# A nanobody against a Terriglobales ABM domain-containing protein

Target, an ABM domain-containing protein from Terriglobales: MFVLHVELKVKTGLQQALENTYREVFVPAISPQPGFQSANLLRPVEDGADYRLTLVFDNQSLQQAWVATDVHQQVWPQVESQCVGFSAIGYNTV

Starting nanobody, numbered sequentially: QVQLQESGGGLVQAGGSLRLSCAASGSVSSNGTMGWYRQAPGKQREFVAISYLGKAYYAGSVKGRFTISRDNAKNTVYLQMNSLEPEDTAVYYCNVEQGSDNYWGQGTQVTVSA

Structure prediction before any mutation:
């Protein structure tokens, strides 16, 4: 499987808004995507640390197909606007 | 191991058509993806189209103009490219992804002149 780790640098005071956007906007949008397996938004235990969004797809090409959708173009900016920045690293399971 | 060989690239005028082919040698899983990516000069490689579980998926920039098809008996994937625009100029790469295995062809040049 393909696993994407997205580190989210959330704007101060927008942590709950990010969690709401994740549950109410992002999850409904990604859930029916072909090859989608799971999503988790991880709240850091340590104050000031970044959030992490973990996405699992059957393979990397199916994640790329998701990024290319009109739906992704509509919902990702809503997540991004609550962050000062983000970064992503992809992995394949062994 | 899967080895991929693309063919069908070339020079075409805007509004024209090309058909790319990619023959796979070796075993290709029915649950894998077969598809196409492209890379224009100075840009990152971008998704174009995939065939997955009997369905086709496209990048927004090519939807309605490009058609992917798959011949499982020949282990071959095709990309029919219609209404070509200069912005479609790129090296087109065939891709097979199955489990954690990721296979790429050598690429075929497509050039669309104004």
């Amino acid at each position: 499987m393909f696993v994407l780790h997205v580190e989210l640098k959330v704007k101060t005071g927008l942590q709950q808004a990010l969690e709401n956007t994740y549950r109410e906007v992002f999850v409904p949008a990604i859930s029916p995507q072909p090859g989608f397996q799971s999503a988790n938004l991880l709240r850091p235990v340590e104050d000031g640390a970044d959030y992490r969004l973990t996405l699992v797809f059957d393979n990397q090409s199916l994640q790329q197909a998701w990024v290319a959708t009109d739906v992704h173009q509509q919902v990702w900016p809503q997540v991004e606007s609550q962050c000062v920045g983000f970064s992503a690293i992809g992995y394949n399971t062994v | 191991q899967v080895q991929l060989q693309e063919s069908g690239g070339g020079l075409v005028q805007a509004g024209g058509s090309l058909r790319l082919s990619c023959a796979a040698s070796g075993s290709v899983s029915s649950n894998g993806t077969m598809g196409w990516y492209r890379q224009a000069p100075g840009k990152q490689r971008e998704f174009v189209a995939i065939s997955y579980l009997g369905k086709a998926y496209y990048a927004g920039s090519v939807k309605g103009r490009f058609t992917i098809s798959r011949d499982n008996a020949k282990n071959t994937v095709y990309l029919q490219m219609n209404s070509l625009e200069p912005e479609d100029t790129a090296v087109y790469y065939c891709n097979v992804e199955q489990g954690s295995d990721n296979y790429w062809g050598q690429g075929t040049q497509v050039t669309v002149s104004a």

All structures and binding effects here are model predictions, not experimental findings.

## The CDRs around target D58 and N59

Once the A59P/G99K variant is considered, binding is expected to fall sharply relative to the reference, the best design so far (here the starting binder). Binder A59 in CDR2 only grazes target A68, and G99 in CDR3 grazes target D58 and N59. The variant has no reliable pose. Such faint contacts hardly explain this, though adding proline or removing glycine may distort a loop.

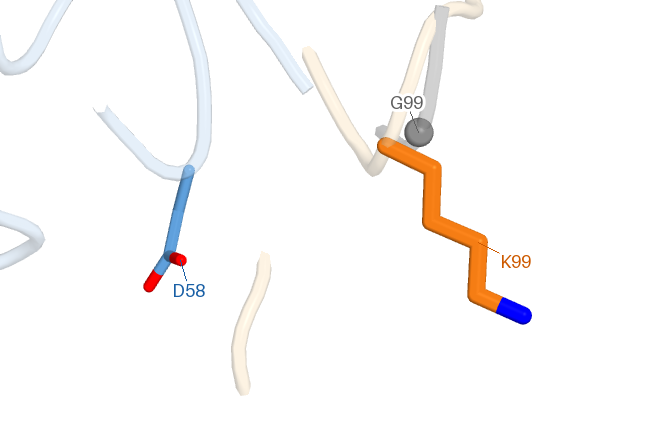
G99K beside target D58, with the old side chain gray, the new one orange and target residues blue. Here and below, any dashes link polar atoms that lie close in one sampled model; the text follows the consensus of the predictions, so the two can differ.

With Y52H/S100G in place, the binder is predicted to fall far short of the reference. Its CDR2 Y52 rests against target P34 and L62 and hydrogen-bonds to D58, while CDR3 S100 skims target N92 and T93. No convincing complex forms, perhaps because the shorter histidine cannot serve both of the tyrosine's roles.

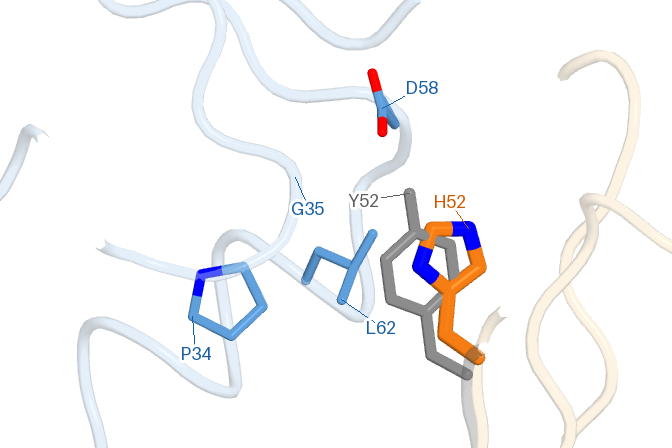
Y52H with target P34, G35, D58 and L62.

In CDR1 and CDR3, T33V/S100D greatly weakens predicted binding. Binder T33 hydrogen-bonds to target N59 and touches L62. Valine keeps its shape but lacks the hydroxyl, a plausible reason why the variant cannot be placed reliably, although the new charge at 100 may contribute.

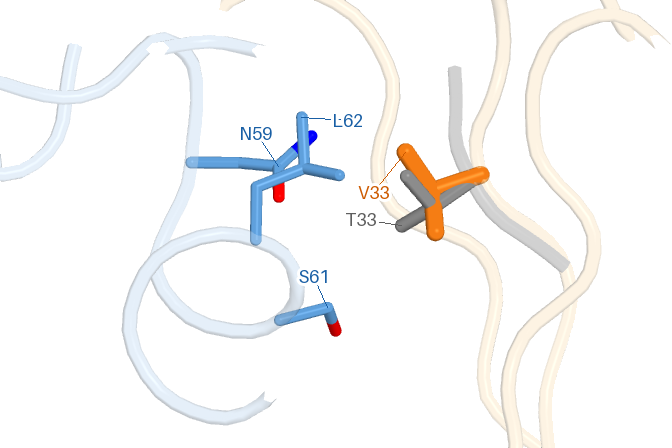
T33V with target N59, S61 and L62.

For T33H/I50W, binding is expected to drop steeply. Binder T33 and CDR2 I50 both meet target L62, and I50 also lies against S61. The pose becomes uncertain, which suggests too little room for these rings against the target helix.

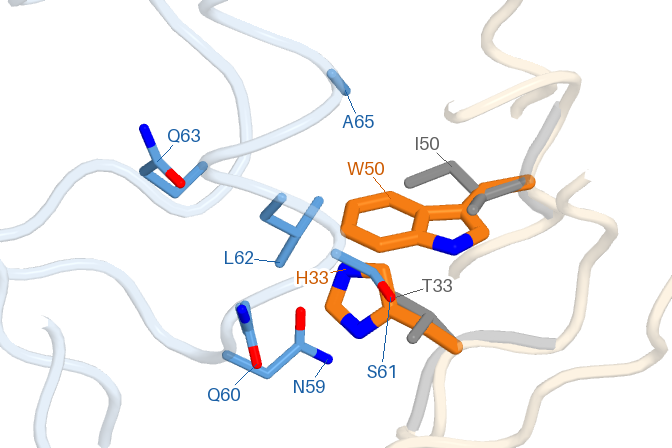
I50W and T33H overlaid on the earlier pose, near target N59, S61, L62 and A65.

## CDR3 and the rim of the interface

With S30T/S100L in place, the binder is predicted to outperform the reference. Its CDR1 position 30 has no stable contact either way, but L100 settles against target N92, which serine only brushed. In the framework, Y37 gains contact with target Q64 and G60 makes a backbone hydrogen bond with target A68, while I50 loses target L62. Leucine's larger surface probably helps, though it is not tested alone. This variant becomes the reference.

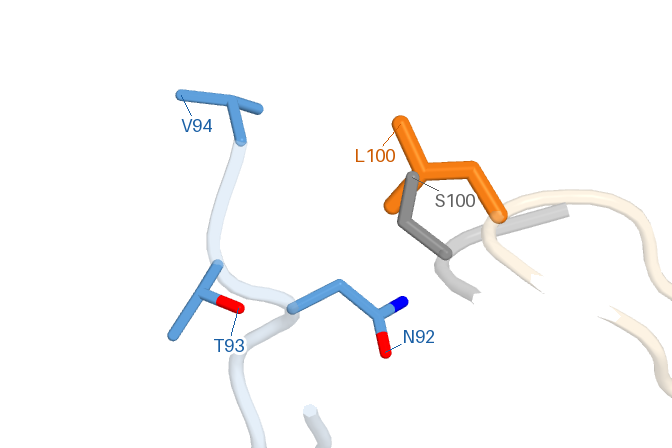
S100L with target N92, T93 and V94.

In CDR2 and CDR3, Y52V/E97R severely weakens predicted binding. Binder E97 lies against target N59 and Q60 and hydrogen-bonds to S61 and the backbone of Q60 and S61. Arginine cannot accept hydrogen bonds as a carboxylate does, and valine lacks the reach of Y52. Either could explain the absence of a dependable pose.

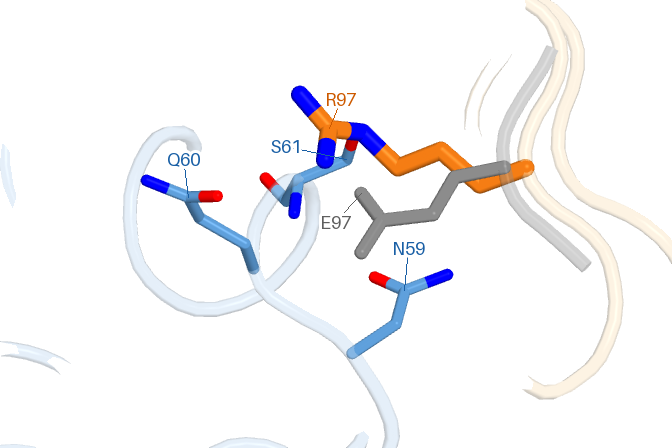
E97R overlaid on the earlier pose, near target N59, Q60 and S61.

Once I50F/L100A is considered, binding is expected to decrease greatly. Binder I50 touches target S61 and L100 touches target N92, but the variant finds no settled position. The starting design docks with a small serine at 100, so crowding by F50 seems the likelier cause.

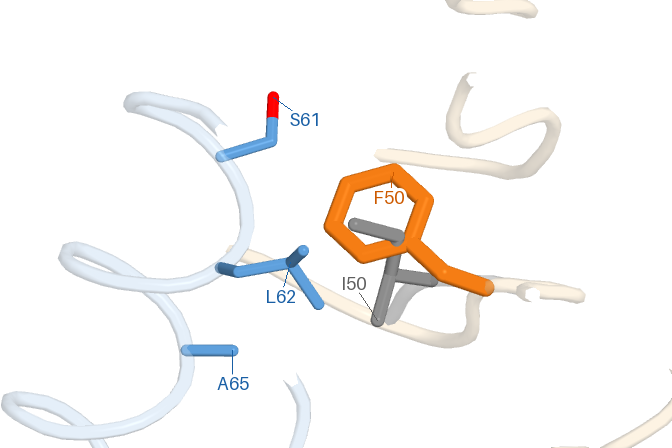
I50F with target S61, L62 and A65.

With K55T/L100N in place, the binder is predicted to roughly match the reference. Its CDR2 position 55 stays clear of the target, and N100 exchanges contact with target N92 for a hydrogen bond to the backbone of target M1. Binder I50 regains target L62 and Y57 reaches target A65, while the Y37–Q64 and G60–A68 binder–target contacts vanish. Gains and losses appear to cancel, and the reference stays.

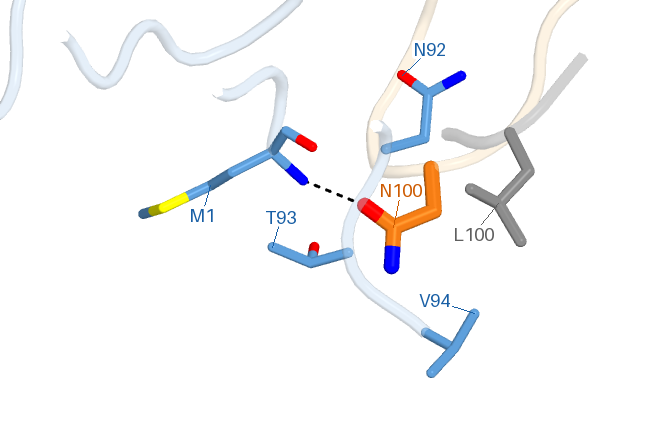
L100N with target M1, N92, T93 and V94.

## CDR2 and neighboring loops

In CDR2 and CDR3, L53K/K55G/N102D strengthens predicted binding. Binder positions 53 and 55 have no lasting target contact before or after, and D102 gives up the asparagine's faint touch on target Q60. These contacts do not explain the gain. All three mutations carry forward into the new reference.

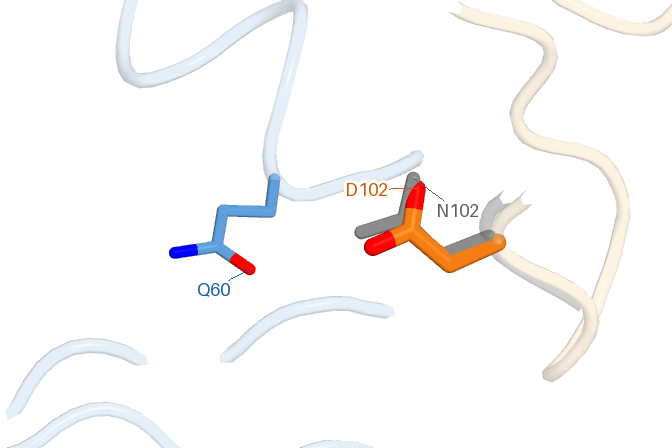
N102D near target Q60.

For T33M/Y52R/L100Y, binding is expected to decline sharply. In the reference, binder Y52 covers target P34, G35 and L62 and bonds to D58. Arginine could in principle pair with that aspartate, yet no credible pose emerges. Loss of the ring or of the T33 hydroxyl may be responsible, and the effect of Y100 is inseparable.

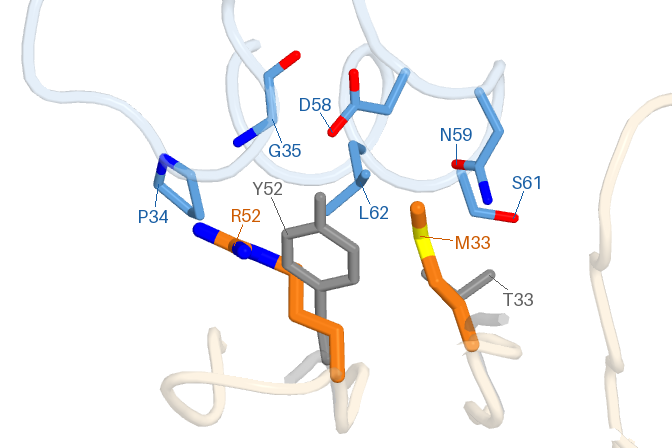
Y52R and T33M overlaid on the earlier pose, near target P34, D58, N59 and L62.

With Y57W/A59D/L100K in place, the binder is predicted to do far worse than the reference. Its CDR2 W57 keeps the tyrosine's contact with target P34 and adds A65, while D59 still only grazes target A68. K100 leaves target N92 to lie against V94 and bond to its backbone, and binder K63 forms a salt bridge with target D70. However, the Y37–Q64, Y52–G35 and G60–A68 binder–target contacts disappear. The new contacts may come at the cost of a poorer overall fit.

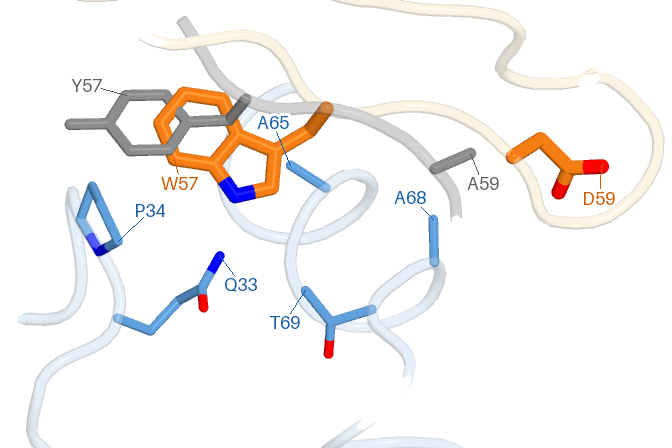
Y57W and A59D with target P34, A65 and A68.

Spanning all three CDRs, T33N/A59H/E97P greatly weakens predicted binding. Proline at binder position 97 has neither the carboxylate that engages target Q60 and S61 nor a backbone NH. That could account for the unresolved pose, though T33's bond to target N59 and the slight contact of A59 with target A68 are also at stake.

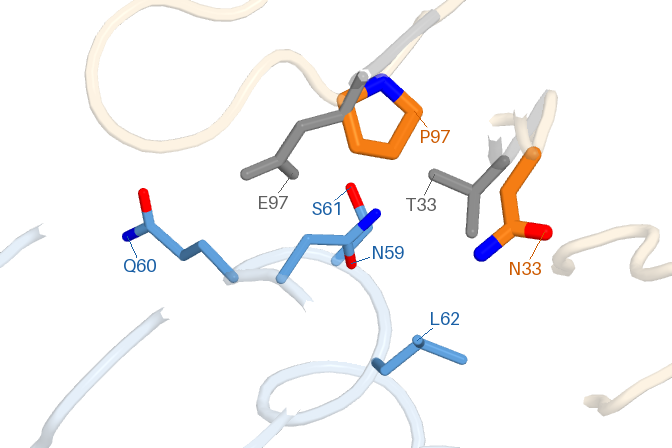
E97P and T33N overlaid on the earlier pose, near target N59, Q60, S61 and L62.

## Along the target helix from Q60 to A68

Once I50L/A59R is considered, binding is expected to increase. Binder L50 touches target S61 and L62 just as isoleucine does, and R59 lies against target A68, which alanine scarcely reached. Arginine's long chain plausibly adds contact surface while leucine preserves the fit, but neither is tested separately. This variant is the new reference.

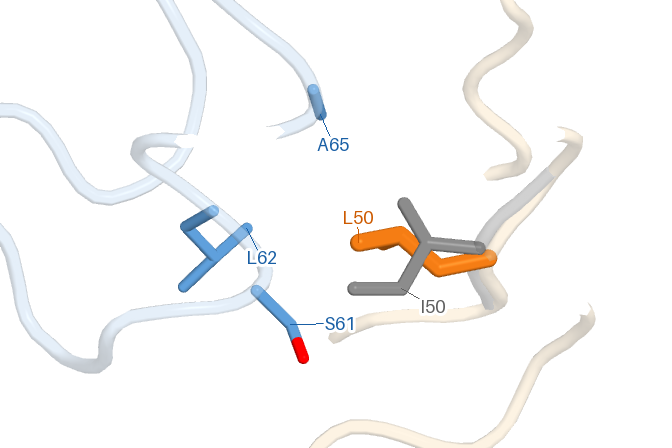
I50L with target S61, L62 and A65.

With L50Y/Y52F in place, the binder is predicted to lag far behind the reference, and its placement is unreliable. Tyrosine at 50 may crowd target S61 and L62, as suspected for the other rings there. Phenylalanine at 52 keeps the ring but has no hydroxyl to offer target D58.

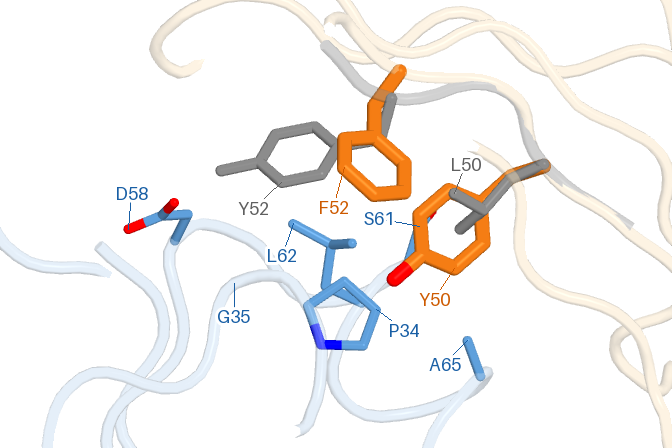
Y52F and L50Y overlaid on the earlier pose, near target P34, D58, S61 and L62.

Within CDR2, L50H/Y57I/R59V severely weakens predicted binding. The original side chains meet target S61 and L62, P34, and A68, respectively. No trustworthy pose remains, possibly because histidine fits poorly against the helix and the shorter residues at 57 and 59 miss their partners.

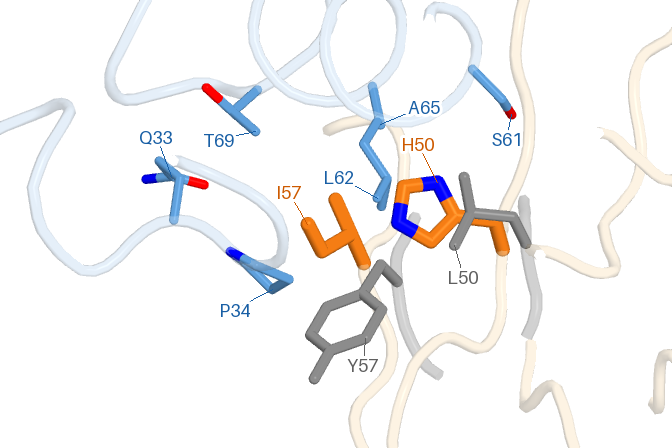
L50H and Y57I with target P34, S61, L62 and A65.

For T33Y/L100Y, binding is expected to fall a long way, with no well-defined complex. Tyrosine retains a hydroxyl at binder position 33, but probably holds it too far out for target N59 and crowds L62. The ring replacing L100 beside target N92 may also interfere.

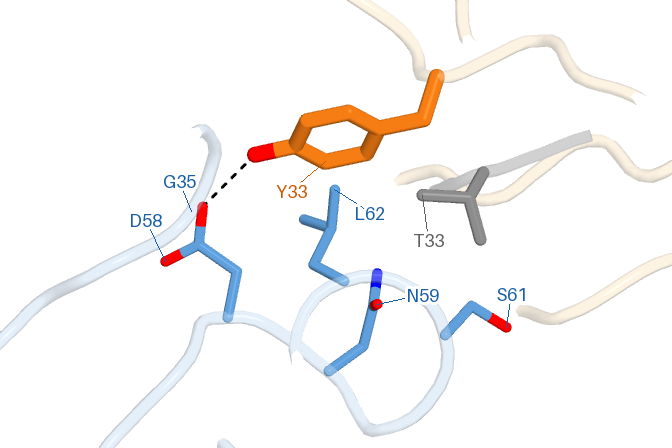
T33Y with target D58, N59, S61 and L62.

With L50D/R59Y/L100D in place, the binder is predicted to underperform the reference by a wide margin. Its contacts with target S61, L62, A68 and N92 give way to an uncertain pose. Burying aspartate beside the nonpolar target L62 is likely costly, although the other mutations could share the blame.

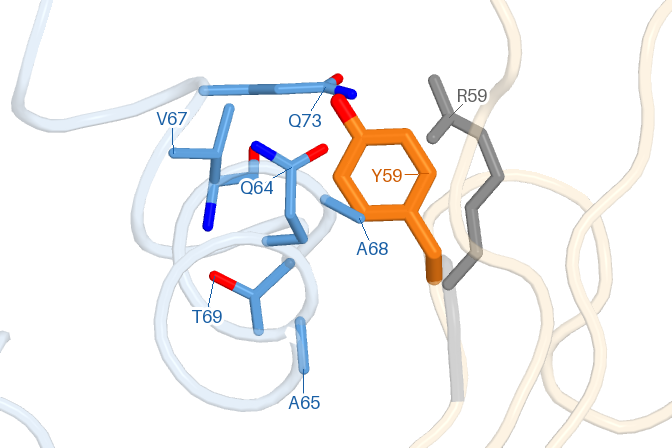
R59Y overlaid on the earlier pose, near target Q64, A65, A68 and T69.

In CDR1 and CDR2, N31Q/Y57R/R59A greatly weakens predicted binding and leaves the pose in doubt. Binder N31 only skims target N59, and earlier designs dock with alanine at 59. Suspicion therefore falls mainly on losing the Y57 ring, since aromatic faces pair well with prolines such as target P34.

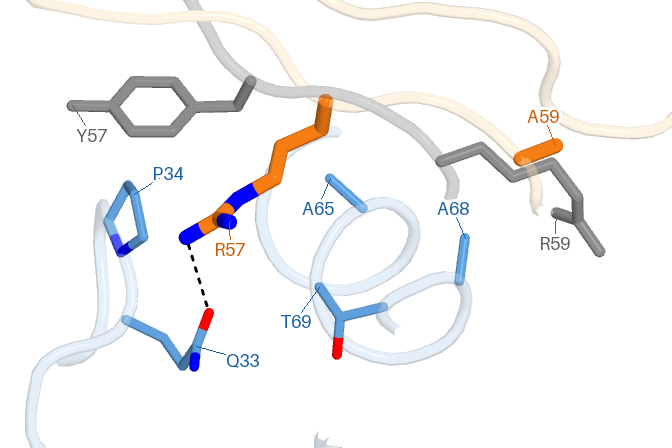
Y57R and R59A with target P34, A65 and A68.

Once L50Y/Y52K/E97Y is considered, binding is expected to decrease steeply, and no stable arrangement is found. The binder loses both the ring against target P34 and the carboxylate facing target Q60 and S61, while gaining bulk beside target L62. Any of these might suffice.

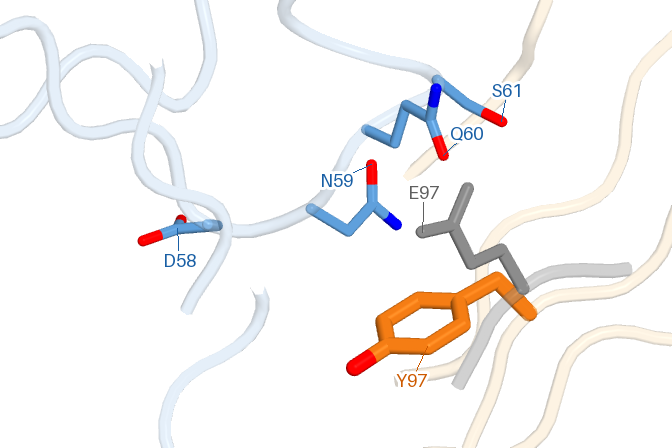
E97Y overlaid on the earlier pose, near target D58, N59, Q60 and S61.

## What the target wants

The best design carries S30T/I50L/L53K/K55G/A59R/S100L/N102D. It is predicted to bind far better than the starting nanobody, with a confidently modelled interface.

Final sequence: QVQLQESGGGLVQAGGSLRLSCAASGSVSTNGTMGWYRQAPGKQREFVALSYKGGAYYRGSVKGRFTISRDNAKNTVYLQMNSLEPEDTAVYYCNVEQGLDDYWGQGTQVTVSA

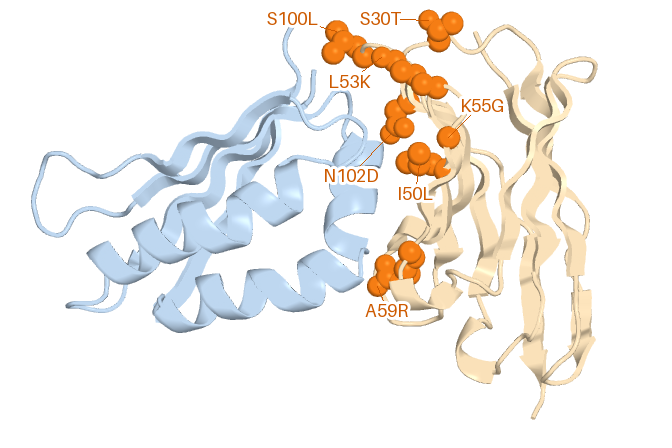
The final complex, with the target pale blue, the binder pale orange and side chains that differ from the start as orange spheres.

The predictions favor a polar center around target N59, Q60 and S61. Binder E97 supplies a carboxylate, Y37 and N95 also hydrogen-bond to target S61, and the small T33 bonds to target N59. Beside this, they favor a medium aliphatic residue at binder position 50 against target S61 and L62, and tyrosines at 52 and 57 over target P34, with Y52 also bonding to target D58. Framework F47 covers target Q64, A65 and A68, and the G60 backbone bonds to target A68.

The rim appears more adaptable. The favored design has a long arginine at binder position 59 against target A68 and leucine at 100 against target N92, though a variant with asparagine at 100 does about as well.

The predictions argue against replacing binder T33, Y52, Y57 or E97, and against rings or an acid at 50. Every variant combines mutations, so these preferences for individual positions remain inferences.